Designing a minibinder against a CobW domain-containing protein

The binder covers a largely hydrophobic surface of a CobW domain-containing protein from Strongyloidea, made up of an exposed strand edge, the sheet behind it, and nearby helices and loops. The binder has 68 residues and meets this surface with three strands and two helices. Every structure and every conclusion about binding here comes from computational prediction, not measurement.

Target sequence: MFDVIILNEVTHEISDMAEFFKRLKVLLKENAPIVVLSRPKNPPLPVPESCLLLWRKLAPTREEIIAAAKAAQLNHTSFSAAVPISVDRFEWEKILYSGCFPAVKNTIKCTEKEIRDYCNNISGKVAFEEKLNIFLLKDS

Starting binder: MSLDFDNLDVKELEVPTKDGKIFNFAEVQPKGSDKKYLIHNLREALKKVYKYIYGPRIEKVLEELEKQ

Here is the predicted structure of the unmutated complex.
Amino acid sequence: MFDVIILNEVTHEISDMAEFFKRLKVLLKENAPIVVLSRPKNPPLPVPESCLLLWRKLAPTREEIIAAAKAAQLNHTSFSAAVPISVDRFEWEKILYSGCFPAVKNTIKCTEKEIRDYCNNISGKVAFEEKLNIFLLKDS
Amino acid sequence: MSLDFDNLDVKELEVPTKDGKIFNFAEVQPKGSDKKYLIHNLREALKKVYKYIYGPRIEKVLEELEKQ
Repeated sequence: MFDVIILNEVTHEISDMAEFFKRLKVLLKENAPIVVLSRPKNPPLPVPESCLLLWRKLAPTREEIIAAAKAAQLNHTSFSAAVPISVDRFEWEKILYSGCFPAVKNTIKCTEKEIRDYCNNISGKVAFEEKLNIFLLKDS
Repeated sequence: MSLDFDNLDVKELEVPTKDGKIFNFAEVQPKGSDKKYLIHNLREALKKVYKYIYGPRIEKVLEELEKQ
């Protein structure tokens, strides 16, 4: 039994979130939370425009996540968090190729050329603030 | 700002959906914690960039949980 379960940017891949939350509850200690990390639909993420357009289609809304929690008979608390990122443009290019952002790798048809062209227009460093919506889902 | 997951034994757990899709999770006990976490595990390639993306994000979550 676990003290915390963390869903790290995965809810857009789950067809039935409420059913999945119910499955995860079985693995938790009593009153232990499921934590959902969700990127907003319009994130301040320095990626090719095509990546952002597809993400807007795929990303669940805050309301959809809350509705699924209610259907799974879970209470929720939500808030936002921000993490500043600063990284060399060549390293950022490698990060985008790695598929660490599902919107870039598995759900968007960004070509290697599109990523390279985007990063070549950057002088020096990529700096931005990663913004996340965080949902704490608990029985009580 | 950095997470010290490098010193932890990470066990993987598969969680199926009703329609048969399988999600991989890591069983993790962070250094200095008596709590056991189950964290959705990203692909192997993401481990190389963990310190820039995955690590800071999880550390922020741990901070917010301590406030609750």

Each step makes one or more changes to the parent sequence, the best binder so far, and is judged against it.

1. What is the binding verdict on L13E, R57L and I58V together? Unfavorable: weaker binding is predicted. R57, in the binder's second helix, hydrogen-bonds to target N8 and forms salt bridges with target E9 and E130. Leucine packs against target A81, V83 and L132 but cannot replace those polar bonds, a plausible cost. The binder's L13 and I58 only graze the target, as do their replacements, though neither change is cleared of blame.

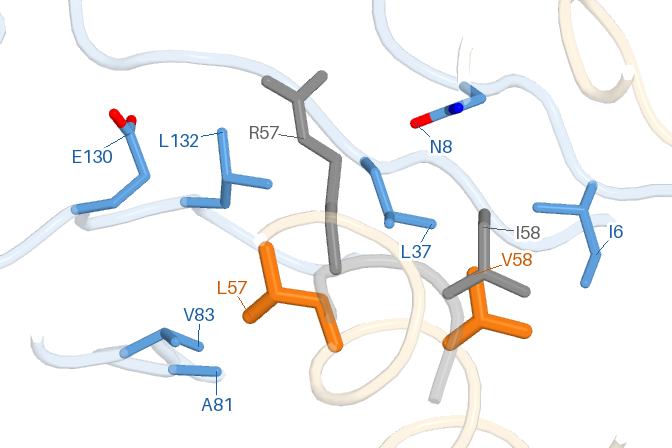
R57L and I58V near target I6, N8, E130 and L132, with old side chains gray, new ones orange and target residues blue. Each close-up shows one of several predicted models, with close polar atoms joined by dashes; the text goes by what most predictions agree on, which may be fewer bonds.

2. Could T17S, K35L and E64D weaken the interaction with the target? Yes, it is predicted to be far weaker, and no reliable bound arrangement emerges. In the parent, T17 of the first strand rests on target F20, loop residue K35 on target D3, and E64 of the second helix on target F79. Shortening two side chains and removing a positive charge beside an aspartate could each hurt.

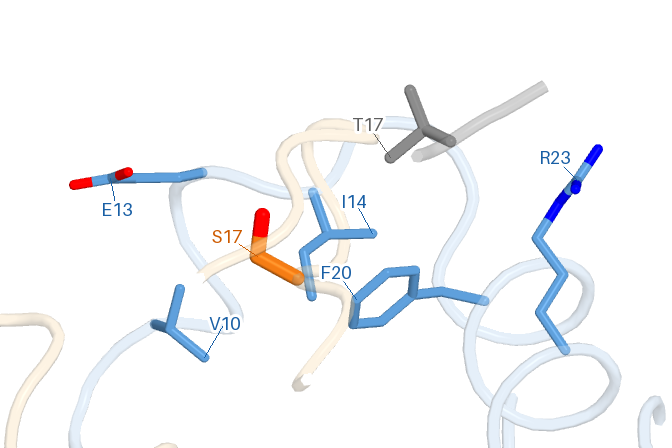
T17S near target I14, F20 and R23, with the variant laid onto the earlier pose.

3. How do Y37E, A45I and L46Y affect the favorability of binding? It goes down sharply in the prediction, and the binder sits differently. Y37, in the third strand, packs against target V4, whereas E37 merely brushes target P102. In the first helix, I45 grazes target L132 and position 46 still has no lasting contact. Charge may suit the hydrophobic site at 37 poorly, but the bulkier helix residues could also drive the shift.

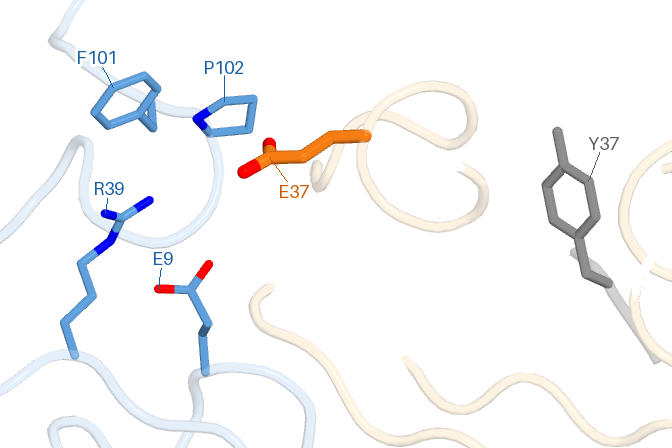
Y37E near target F101 and P102, with the old binder laid onto the new pose.

4. Do K18A, L42Q and V49F make the binder less effective? No, it is predicted to be about equally effective. In the first helix, V49 touches target I95, and the larger F49 also reaches target K94, S98 and C100. Loop residue 18 loses most of its hold on target E19, while position 42 stays clear of the target. Gain and loss may cancel.

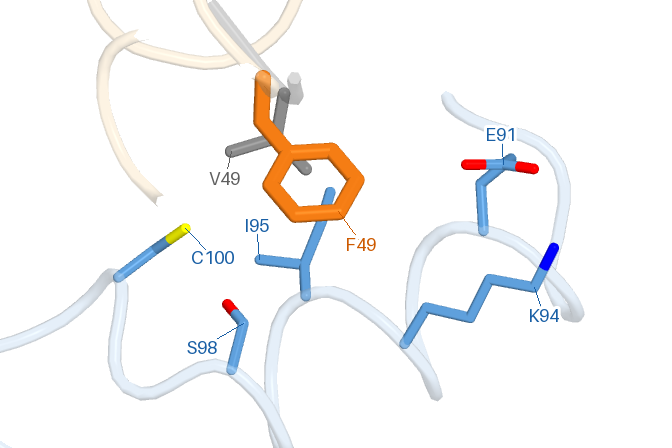
V49F beside target K94, I95, S98 and C100.

5. Is H40E an improvement or a regression? A large predicted regression, with no dependable placement of the binder. H40, in the third strand, pairs its backbone with target I6 and packs against target V10. Glutamate has the same backbone, so the side chain is the likely problem: it swaps a ring for a negative charge beside hydrophobic residues.

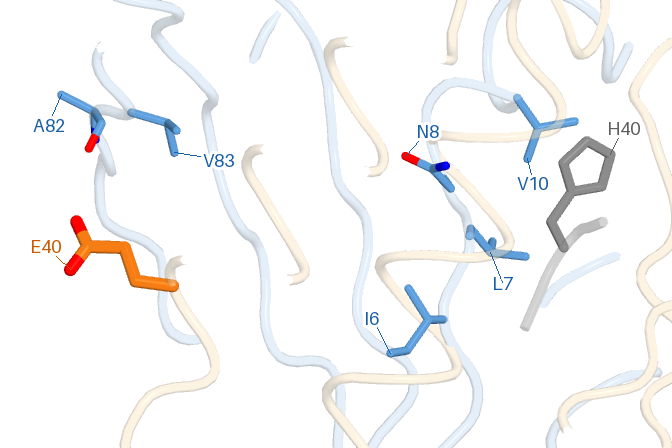
H40E near target I6, L7 and V10, with the variant laid onto the earlier pose.

6. What is the verdict on I53Y? Favorable: stronger binding is predicted. I53, in the loop between the binder's helices, touches target F101. Tyrosine keeps that contact, adds packing with target I85, F128 and E130, and hydrogen-bonds to target R39 and E130. A ring tipped with a hydroxyl seems well suited to this boundary between hydrophobic and charged surface. I53Y joins the parent sequence.

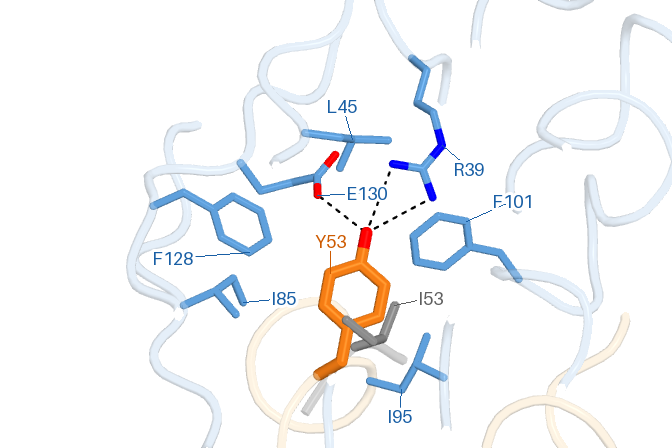
I53Y among target R39, I85, F101, F128 and E130.

7. Could R43G, L46D and V49F weaken the interaction? Yes, the prediction is that they do. F49 moves from target I95 to F101 and P102, and the binder's Y53 stops packing on target E130. Positions 43 and 46 make no lasting target contact before or after, so any harm there is probably indirect, perhaps through aspartate unsettling the first helix.

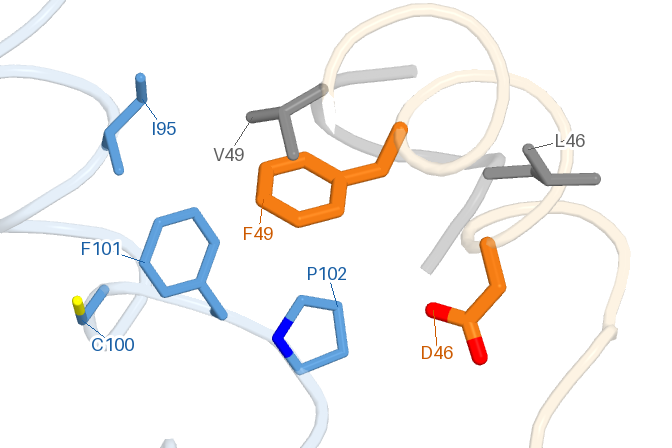
V49F and L46D near target I95, F101 and P102.

8. How is binding affected by D19K, F23L and F25L? Its predicted favorability goes down. The binder's loop residue D19 loses its hydrogen bond to target S15. In the second strand, L23 keeps target V10 and F20 but loses E13 and I14, while L25 scarcely reaches the target, where F25 packs on I5, L7 and F20. Leucine may be too small for this hydrophobic patch, although no single change is isolated.

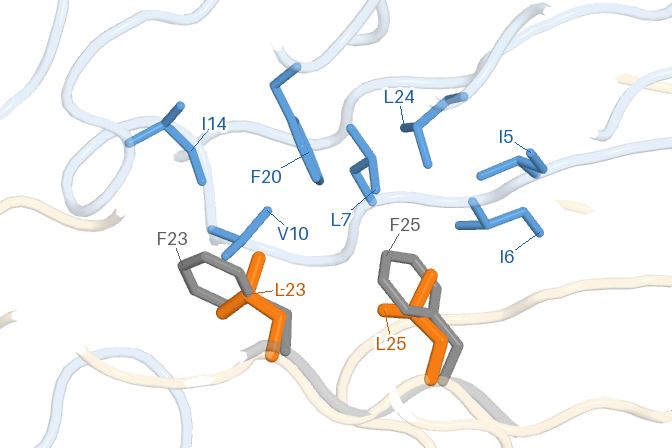
F23L and F25L facing target I5, L7, V10, I14 and F20.

9. Does L42E make the binder less effective? Yes, less effective according to the prediction. L42, in the loop after the third strand, has no persistent target contact, and glutamate only skims target P102. The binder's K36 loses a backbone hydrogen bond with target V4, while small packing gains appear elsewhere. The contacts offer no clear explanation.

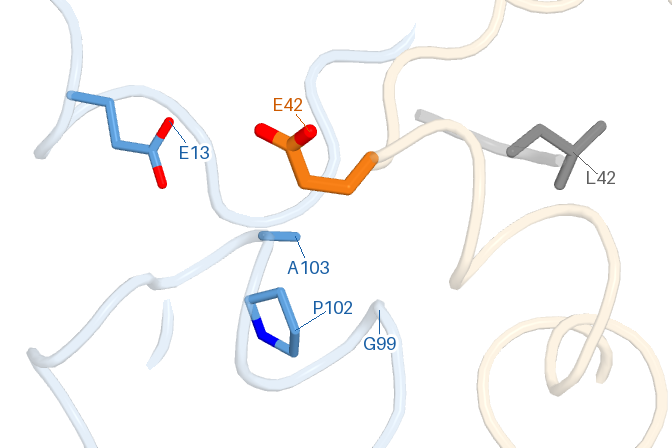
L42E near target P102 and A103, with the old binder laid onto the new pose.

10. Is the variant with F23Q, L42E and E64I an improvement or a regression? A predicted regression. Q23 keeps target I14 and F20 but gives up V10 and E13, and the binder's V15 leaves target F20 and L24. I64 adds target I134 to the contact with F79. E42 makes no lasting contact, but its result in step 9 makes it a suspect.

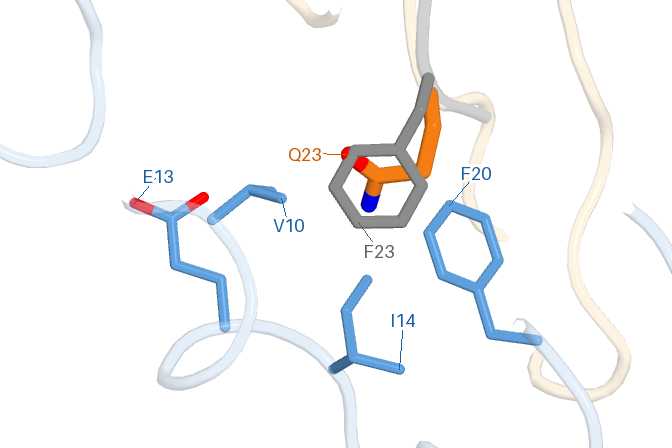
F23Q beside target V10, E13, I14 and F20.

11. What is the verdict on I58V? Unfavorable: binding is predicted to weaken. I58, in the second helix, has no steady hold on the target in this parent, and valine just grazes target N8. Contacts do not account for the result; the missing methyl group may matter to the binder's own packing.

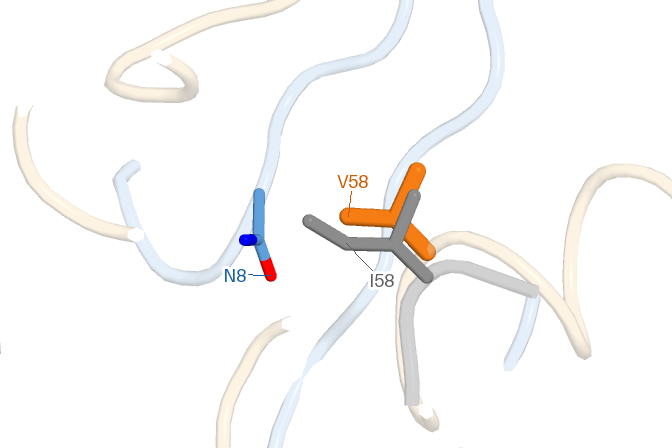
I58V near target N8.

12. Could L42E, K48T and V49F weaken the interaction? Yes, weaker binding is expected. F49 keeps target I95 and adds P102, which E42 barely reaches. Position 48, in the first helix, stays off the target, though threonine generally suits helices less well than lysine. The binder's V15 loses target L24, and the extra packing from F49 appears insufficient to offset the costs.

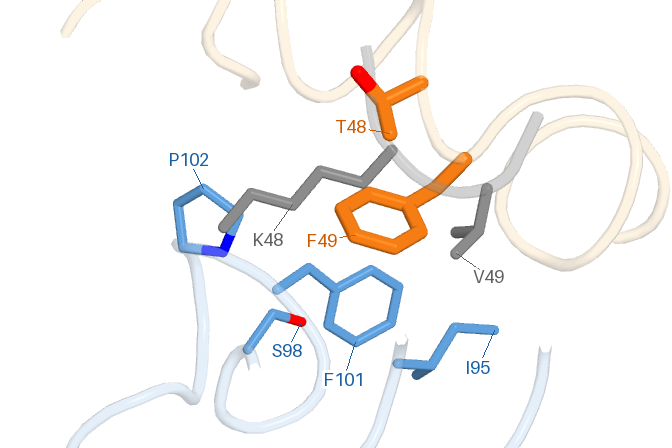
V49F and K48T near target I95, F101 and P102.

13. How does F23Q alone affect the favorability of binding? It is essentially unaffected in the prediction. Q23 retains only target F20, and the binder's K21 loses its bonds to target E13, while the backbone of binder P16 gains a hydrogen bond to target R23. The ring at 23 therefore seems dispensable, which points to the other changes in steps 8 and 10.

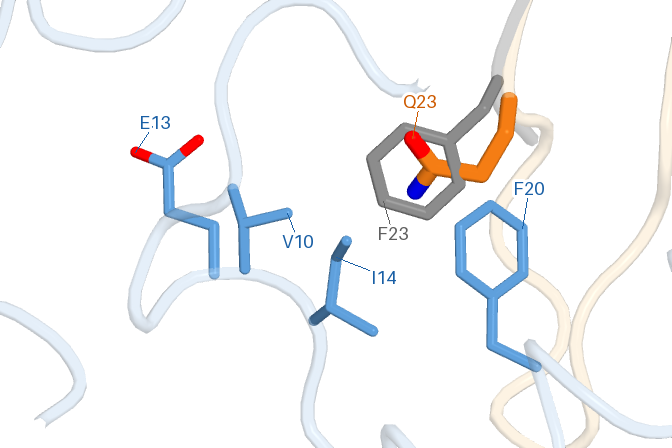
F23Q near target V10, E13, I14 and F20.

14. Do T17D, F23Q and I39V make the binder less effective? Yes, they are predicted to. D17 still lies against target F20, and V39, in the third strand, still touches target I6. Q23 packs on target I14 and F20. Since F23Q alone is neutral, likelier causes are the charge placed against an aromatic ring or the smaller side chain at 39.

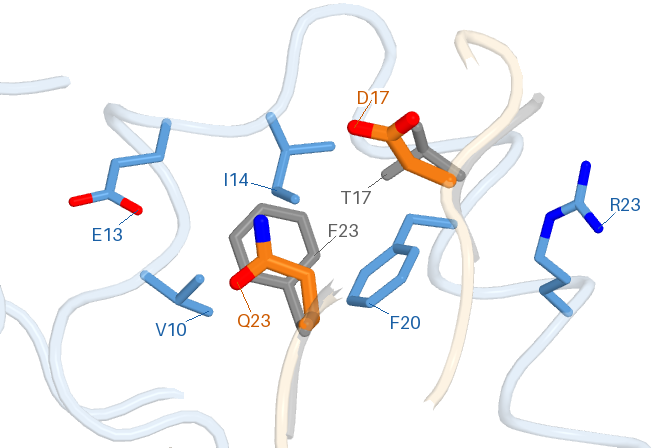
F23Q and T17D around target I14, F20 and R23.

15. Is the variant with L42E, V49F and E64I an improvement or a regression? A predicted improvement. E42 now forms a salt bridge with target K105, F49 trades target I95 for P102, and I64 packs on target F79 and I134, a hydrophobic pair that should suit isoleucine. The binder's Y53 loses target R39 and I85 but hydrogen-bonds to N8 and E9. Each change has also appeared in a poorer variant, so the benefit seems to depend on the combination. All three join the parent sequence.

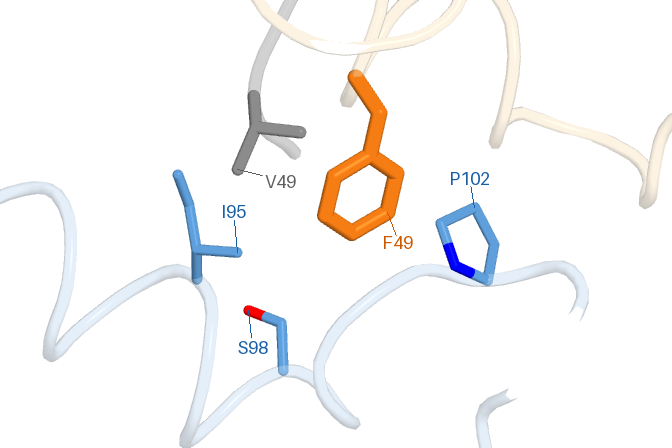
V49F near target I95, S98 and P102.

16. What is the verdict on F23Q, R43G and Y50F? Favorable: the model predicts stronger binding. Q23 holds target I14 and F20 while releasing V10 and E13. Loop positions 43 and 50 have no lasting target contact in either form, yet binder F25 gains target L24 and binder I58 gains target I6. The binder may settle slightly differently, but no one change can be credited. All three are carried forward.

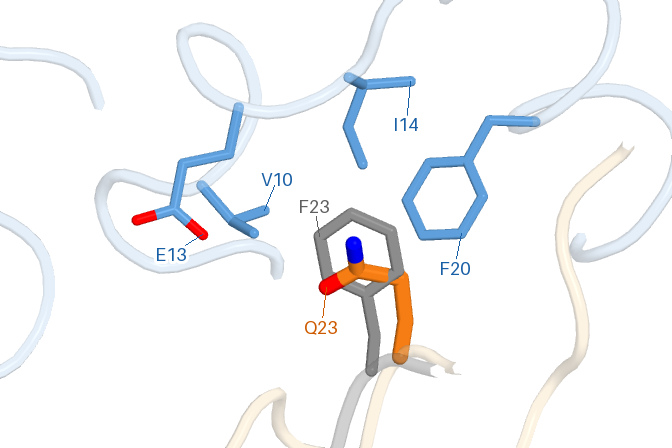
F23Q alongside target V10, E13, I14 and F20.

17. Could E27T, Y37W and I64V weaken the interaction? Unlikely; predicted binding stays similar. T27, in the second strand, keeps the contact with target F2, and W37 keeps target V4. V64 stays on target F79 and exchanges I134 for L136. Preserving an aromatic ring at 37 and a hydrophobic group at 64 may explain the tolerance. The parent is unchanged.

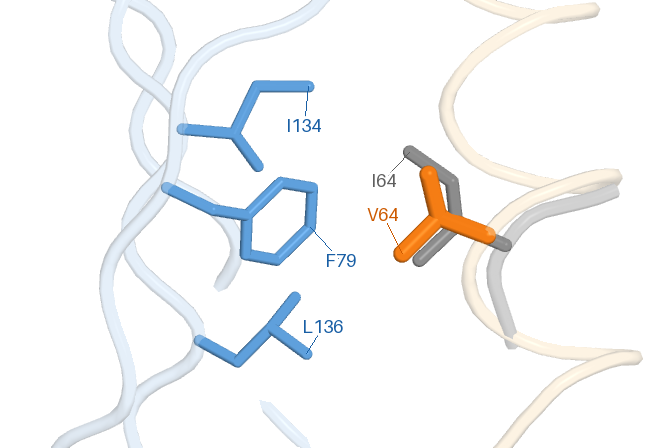
I64V beside target F79, I134 and L136.

18. How is binding affected by I39V, K48T and R57L? Its predicted favorability drops steeply. L57 retains only target L132, losing the hydrogen bond to N8, the salt bridges to E9 and E130, and the packing on L37. V39 still touches target I6, and T48 stays off the target. The loss of arginine is the most plausible cause, echoing step 1, though both companions also appear in other poorer variants.

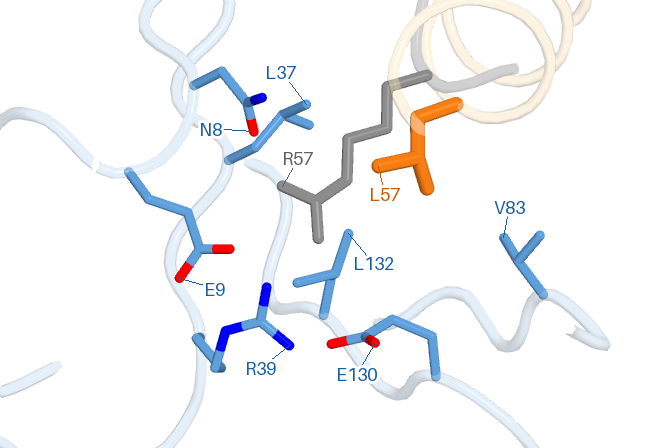
R57L among target N8, E9, L37, E130 and L132.

The best design is the one from step 16, carrying F23Q, L42E, R43G, V49F, Y50F, I53Y and E64I. It is predicted to bind far better than the starting binder, with a confidently modelled interface.

Final binder: MSLDFDNLDVKELEVPTKDGKIQNFAEVQPKGSDKKYLIHNEGEALKKFFKYYYGPRIEKVLEILEKQ

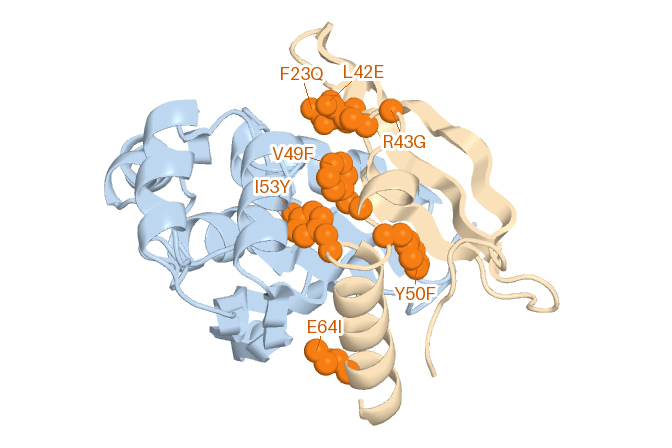
The final complex, with the target pale blue, the binder pale orange and side chains that differ from the start as orange spheres.

The predictions favor a binder whose third strand pairs with the target's edge from D3 to I6, with L38 and I39 supplying hydrophobic packing and histidine kept at 40. On one side, binder V15, T17 and F25 cover the patch around target F20 and L24, while position 23 accepts glutamine. On the other, the second helix lays hydrophobic residues at 58, 61, 64 and 65 across the target's sheet. Target N8, E9 and E130 appear to call for arginine at binder position 57, and the boundary with target F101 and P102 favors tyrosine at 53, the only change that helps when tested alone. F49 and E42 are supported only in combination with I64.

The predictions argue against glutamate at 40 and valine at 58. With less certainty, because these come in groups, they also disfavor acidic residues at 17 and 37, a smaller side chain at 25, and leucine at 57.